Side-chain replacements in a nanobody designed against a TOBE domain protein

The starting design was a nanobody modelled against the strands and adjoining loops of a TOBE domain-containing protein from Gammaproteobacteria. All structures and effects on binding described here were computed, not measured.

Target: MPQISARNQFLGRVTGLNLGPINAEVSVDIGGGDRMTALITRGSVENLGLQEGSEVQALVKASSVIIVAGEPKLKLSARNQLRGTVADCRKGAVNGEITLQLAGGKTVTATITNASIDALALKEGDPAVAVIKSSSVILGVAL

Starting nanobody: EVQLVESGGGLVQAGGSLRLSCVASGITLAGKILAWYRQPPGNERDWVATIIRDKTFYADSVKGRFTVSRDNAKNTLYLQMNSLEPEDTATYYCWDETDQIWGQGTLVTVSS

Here is the predicted structure of the unmutated complex.
């Protein structure tokens, strides 16, 4: 049934486009008070027919999600900082997964090393932030 | 084929209770991130509750009144709704977030 292997798939609606000469910043409302920004080419905006109000799917690989325990102590250039609560934290053979529950109902899954899970000392119920570069967000539209 | 089918909706008086069921066929619910959403008349779908393994999360508007649970042996997701209010009137949808599959919805009407 699932066609796409990206662990994070957010249905949303375009709320803004900031067009540059080569690239565009696309703002997406993913519901529940959460927003995402994608940095894509102008050609992609044109090919996808994106405009304000367009319904889009935002895709993010779990390996592209950085987890910050608590609140960041650095000011980060990454445009997407999604605050949530650790809902699940599991080690695998080499890498584990952390799932954050966002206040608006969406979840975000990150794949990080087992060593990073230990170093962060995160437990279920702890606050954390999912940090995602805008260039790591892929936008799709239904055919 | 793969389906999520909700049931248990209906008309209930304010203060009453209902239990919704979502039965899956063609997929297994065990290990999935599962949620309930609701769509009030003329509005967009709002998140209600999520279950991830044995952990549950609730929208503020339903906290303390609603309980989400699952029975993996019956391949069924449940929503127990207590102390219902007219504002809870909506079509309730089962959502498999892991597989990105919606159910068809079941209507709940809470009368004053």

Numbering is sequential along each chain, not by an antibody scheme. In CDR2, Arg53 formed salt bridges with target Asp88 and Glu124, Lys55 also paired with that glutamate, and Thr50 and Phe57 rested on target Gln101. In CDR3, Glu97 and Gln100 hydrogen-bonded to target Thr107 and Gln57, respectively. Framework Trp47 lay over target Gly104 and Gly105, and Val2 met target Met1. Each round altered the best nanobody so far, called the parent sequence.

1. Gln100 to Ser shortened a side chain that lay against target Gln9 and hydrogen-bonded to target Gln57. The variant came out behind in the prediction. It had no reliable pose, possibly because serine was too short to reach those partners.

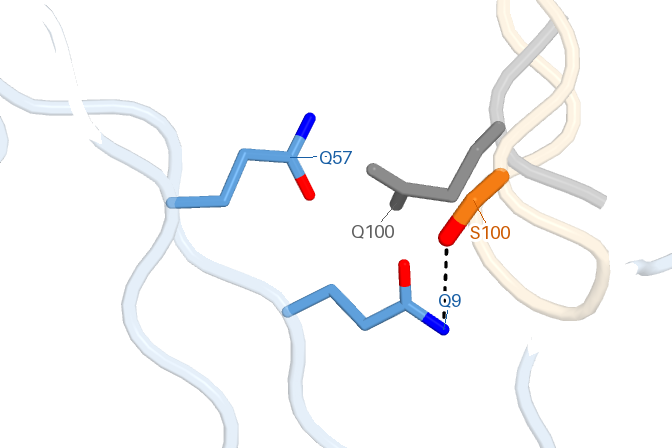
Gln100 to Ser near target Gln9 and Gln57, with the old side chain gray, the new one orange and target residues blue. These views use one predicted model apiece and draw its polar contacts as dashes; only those that persist from model to model count as bonds in the text.

2. Ile33 to Leu, Phe57 to Leu and Asp99 to Tyr went in together. Ile33, in CDR1, had grazed target Thr99 and Thr107, Phe57 had covered target Ala87 and Gln101, and Asp99 had brushed target Pro2. The combination fell far behind in the prediction. It could not be placed confidently, and no single replacement could be blamed.

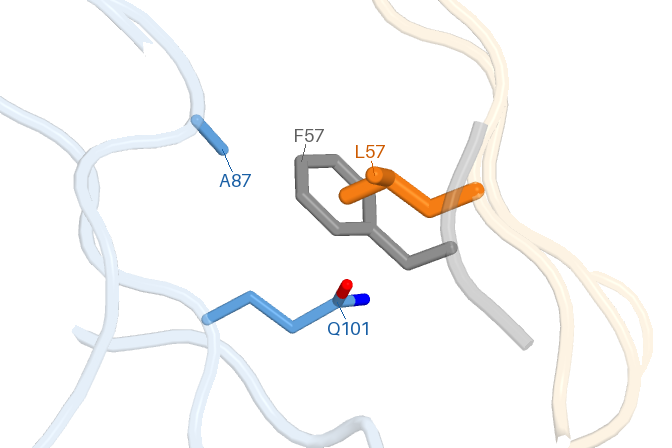
Phe57 to Leu beside target Ala87 and Gln101.

3. Ile33 to Val trimmed one carbon from a residue in light contact with target Thr99 and Thr107. The prediction put it behind the parent sequence. Valine kept only the touch on Thr107, suggesting that isoleucine's extra reach was useful.

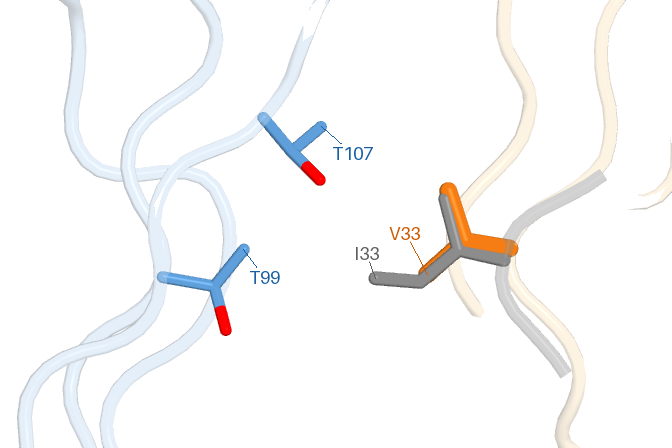
Ile33 to Val beside target Thr99 and Thr107.

4. This round combined Phe57 to Ala, Glu97 to Asn and Asp99 to Ser. Phe57 had rested on target Ala87 and Gln101, Glu97 had hydrogen-bonded to the backbone and side chain of target Thr107, and Asp99 had skimmed target Pro2. The trio came out ahead in the prediction and became the parent sequence. Ala57 still met target Gln101, Asn97 only grazed target Thr107, and Ser99 had no lasting partner. Elsewhere, binder Tyr37 gained a hydrogen bond to the target's Gly105 backbone and Thr50 gained one to target Gln101, while Trp47 lost target Gly104 and Arg53 lost its bridge to target Glu124. Smaller side chains may have let the nanobody settle differently, but the credit could not be divided.

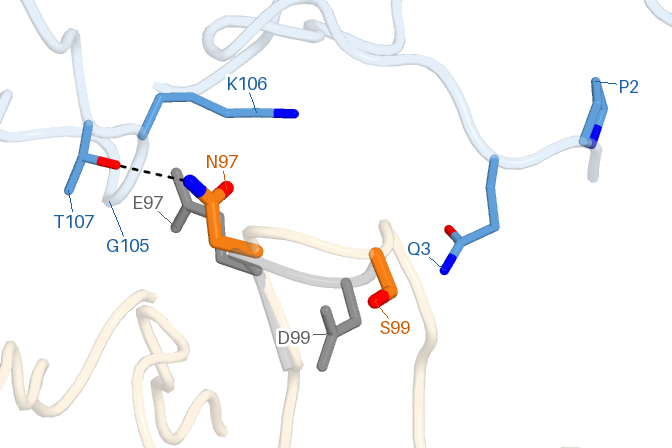
Glu97 to Asn and Asp99 to Ser near target Pro2, Gly105 and Thr107.

5. Asn97 to Trp put a large ring system where asparagine had only brushed target Thr107. It landed far behind in the prediction. No dependable pose emerged, perhaps because there was too little room for an indole.

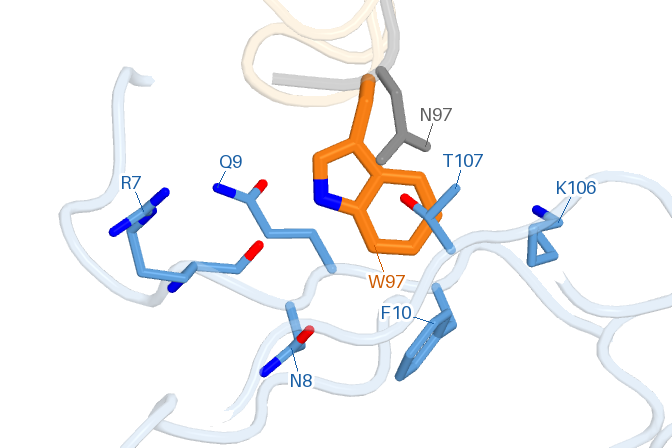
Asn97 to Trp, overlaid on the parent pose near target Arg7, Gln9 and Thr107.

6. Ile33 to Arg, Arg53 to His and Lys55 to Ile were made at once. Ile33 had lightly touched target Thr107 and Thr109, while Arg53 and Lys55 had formed salt bridges with target Asp88 and Glu124, respectively. The prediction left this variant far behind, with its placement uncertain. Removing both salt-bridging residues was a plausible cause, though inseparable from adding a long, charged side chain at 33.

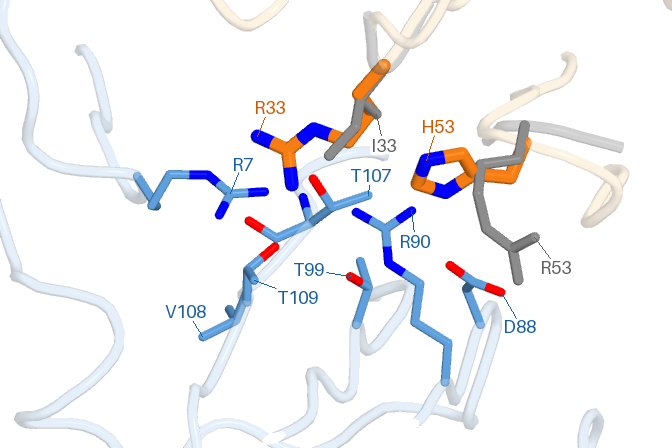
Ile33 to Arg and Arg53 to His, overlaid on the parent pose near target Asp88, Arg90 and Thr107.

7. Gln100 to Asn shortened the link to an amide in a residue that hydrogen-bonded to target Gln57 and the backbone of target Gln9. It came out behind in the prediction. Asparagine made only glancing contact with target Leu11 and Gln57. Together with the serine result, this suggested that the site needed glutamine's length as well as its polarity.

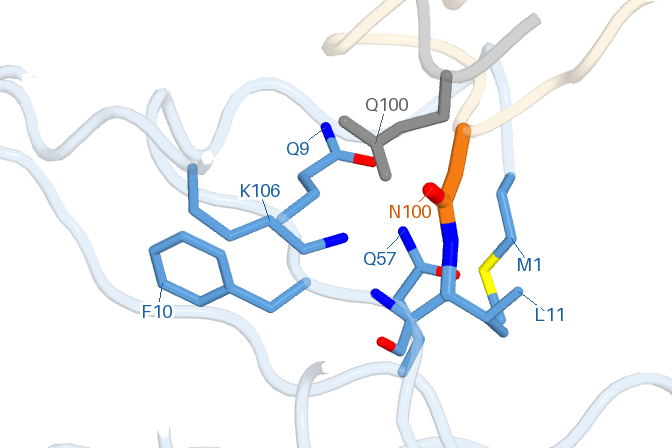
Gln100 to Asn near target Gln9, Leu11 and Gln57.

8. Ile33 to Leu, this time alone, moved the branch point of a side chain that skimmed target Thr107 and Thr109. The variant finished far behind in the prediction and lacked a convincing pose. Since the two residues are isomers, shape probably mattered, although such light contacts did not explain the size of the loss.

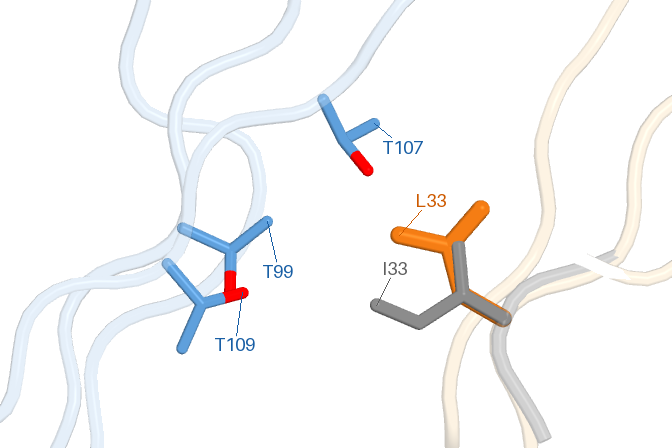
Ile33 to Leu, overlaid on the parent pose near target Thr99, Thr107 and Thr109.

9. Thr50 to Glu replaced a hydrogen-bond partner of target Gln101 with a longer, charged residue. In the prediction it dropped far behind. No trustworthy pose was found, and crowding or partial burial of the carboxylate may have been responsible.

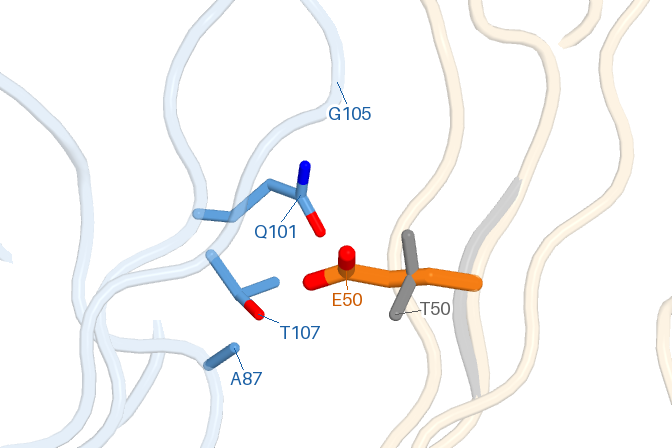
Thr50 to Glu, overlaid on the parent pose near target Ala87, Gln101 and Gly105.

10. Thr50 to Ala removed the hydroxyl facing target Gln101. This also came out far behind in the prediction, without a settled pose. With both a larger and a smaller residue losing, threonine's compact, polar shape seemed well matched to the target's amide.

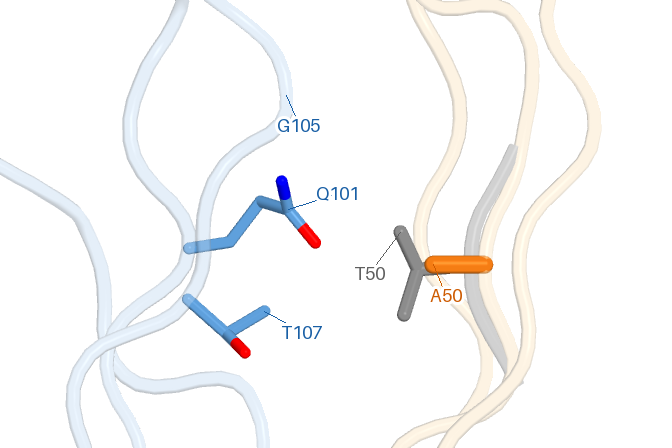
Thr50 to Ala, overlaid on the parent pose near target Gln101, Gly105 and Thr107.

11. Arg53 to Ser cut back a residue that paired with target Asp88 and lay against target Arg90, despite their shared positive charge. The prediction placed it far behind. Its pose was uncertain, but the salt bridge and packing had probably outweighed any repulsion between the arginines.

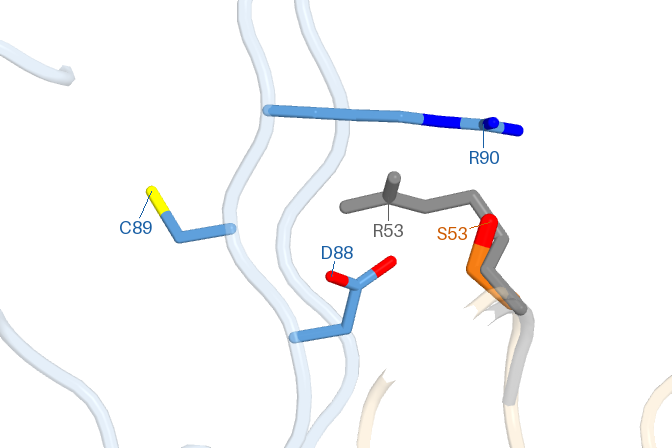
Arg53 to Ser, overlaid on the parent pose near target Asp88 and Arg90.

12. Ser99 to Asn enlarged a CDR3 residue with no consistent target contact. It ended far behind in the prediction. Asparagine brushed target Met1 and binder Trp47 regained target Gly104, but binder Gln100 lost its hydrogen bond to target Gln57. The cost may therefore have been indirect, through a shift in the loop.

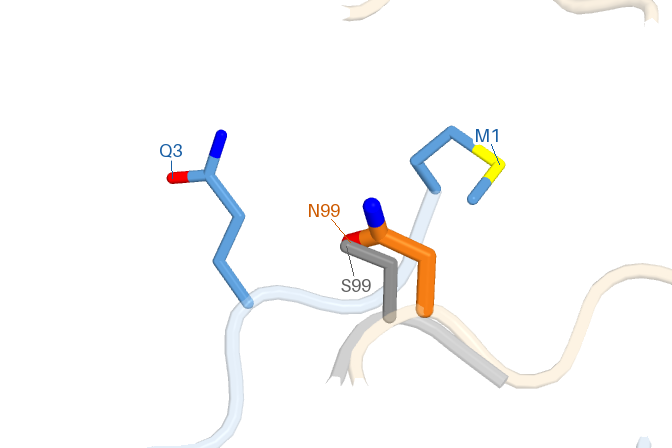
Ser99 to Asn near target Met1 and Gln3.

13. Ile52 to Tyr introduced an aromatic ring at a CDR2 position nestled against target Asp88 and Thr99. The variant came out far behind in the prediction and could not be positioned reliably. Tyrosine was likely too bulky so close to the target's strands.

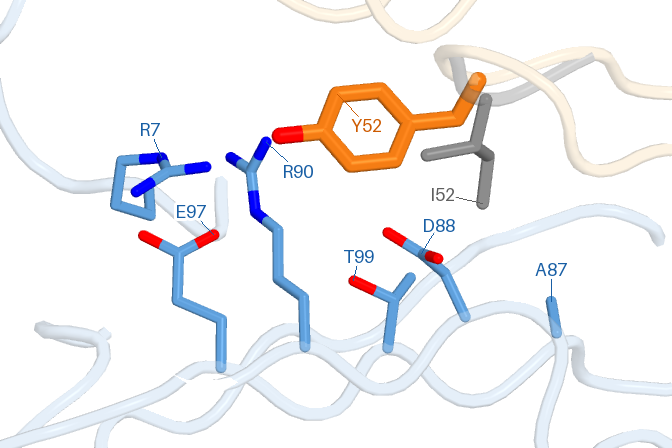
Ile52 to Tyr, overlaid on the parent pose near target Asp88, Arg90 and Thr99.

14. Lys55 to His exchanged the salt-bridge partner of target Glu124 for a shorter, mostly neutral ring. The prediction put it ahead, and it was carried forward. Histidine hydrogen-bonded to Glu124 and packed against both it and target Ala87, which may have more than repaid the lost charge. Meanwhile, binder Trp47 traded target Gln101 for Gly104, and binder Tyr37 lost its contacts with target Gly105.

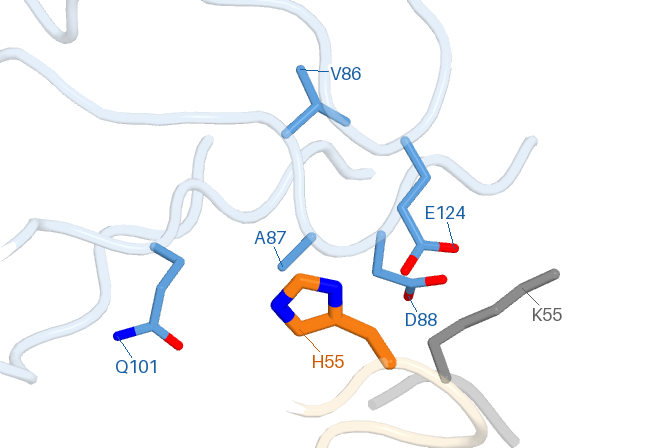
Lys55 to His near target Ala87 and Glu124.

15. Ile52 to Tyr was repeated on the new parent sequence, where isoleucine leaned only on target Asp88. Again it fell far behind in the prediction, with no clear pose. His55 had apparently made no extra room for the ring.

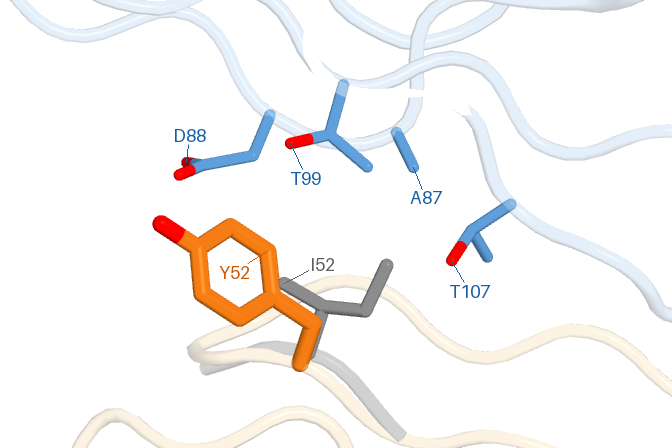
Ile52 to Tyr, overlaid on the parent pose near target Ala87, Asp88 and Thr99.

16. Ile52 to Val made the residue against target Asp88 smaller while keeping its beta branch. It came out ahead in the prediction and joined the parent sequence. Valine sat against target Ala87 and Thr99 instead, suggesting that a compact hydrophobic group fitted better beside their methyl groups.

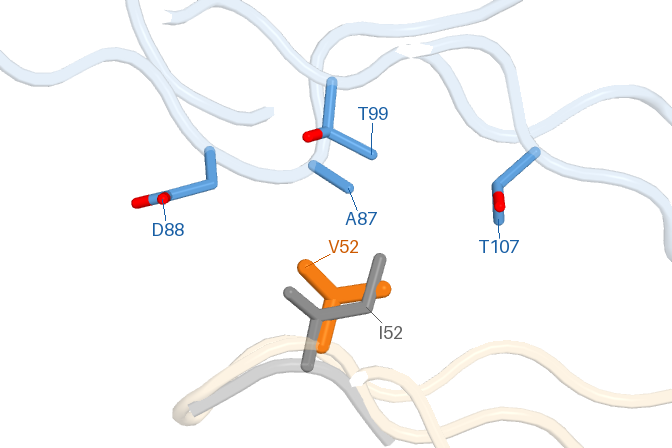
Ile52 to Val near target Ala87, Asp88 and Thr99.

17. His55 to Lys restored the original residue where histidine now packed against target Ala87 and Glu124 without the earlier hydrogen bond. The reversal finished far behind in the prediction and gave no secure pose. This supported the idea that the ring's packing mattered more here than a positive charge.

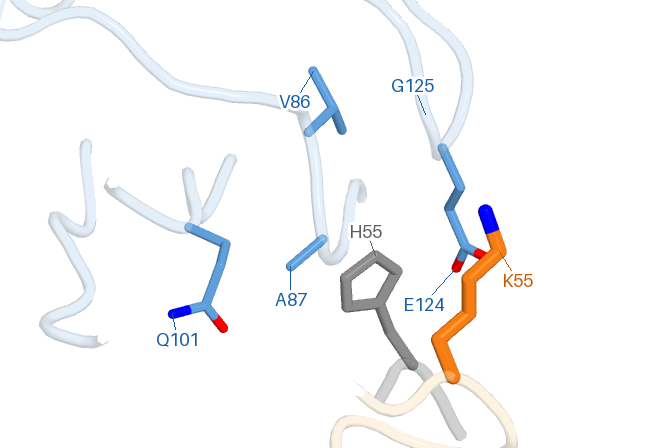
His55 to Lys near target Ala87 and Glu124.

18. Arg53 to Tyr placed a neutral ring where arginine bridged to target Asp88 and rested on target Arg90. The prediction had it far behind, with the pose unresolved. As neither serine nor tyrosine could stand in, arginine's charge and reach probably counted for more than bulk.

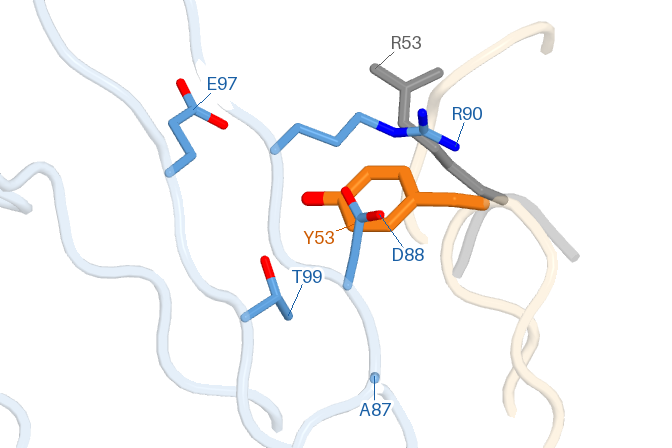
Arg53 to Tyr, overlaid on the parent pose near target Asp88 and Arg90.

The best design came from round 16 and carried Ile52 to Val, Lys55 to His, Phe57 to Ala, Glu97 to Asn and Asp99 to Ser. It came out far ahead of the start in the prediction, with moderate confidence in its modelled interface.

Final nanobody: EVQLVESGGGLVQAGGSLRLSCVASGITLAGKILAWYRQPPGNERDWVATIVRDHTAYADSVKGRFTVSRDNAKNTLYLQMNSLEPEDTATYYCWDNTSQIWGQGTLVTVSS

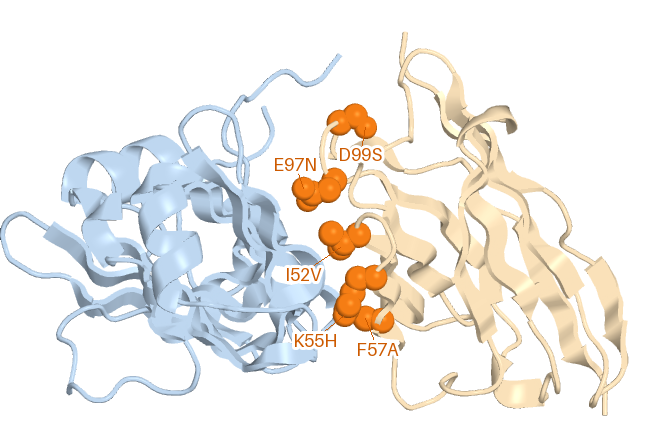
The final complex, with the target pale blue, the binder pale orange and side chains that differ from the start as orange spheres.

Overall, the predictions favored a compact CDR2 against the target's strands: Thr50 on target Gln101, a small branched Val52 on target Ala87 and Thr99, a long positive Arg53 at target Asp88, and the His55 ring on target Ala87 and Glu124. Around that patch, they favored Ile33 at target Thr107 and a full-length Gln100 reaching target Gln9 and Gln57. Binder Trp47 covered target Gly104 and Gly105 but was never varied, and Ala57, Asn97 and Ser99 improved on the start only as a set. The predictions argued against large aromatics at binder positions 52 and 97, shorter residues at 100, asparagine at 99, lysine at 55, and every replacement tried for Ile33, Thr50 and Arg53.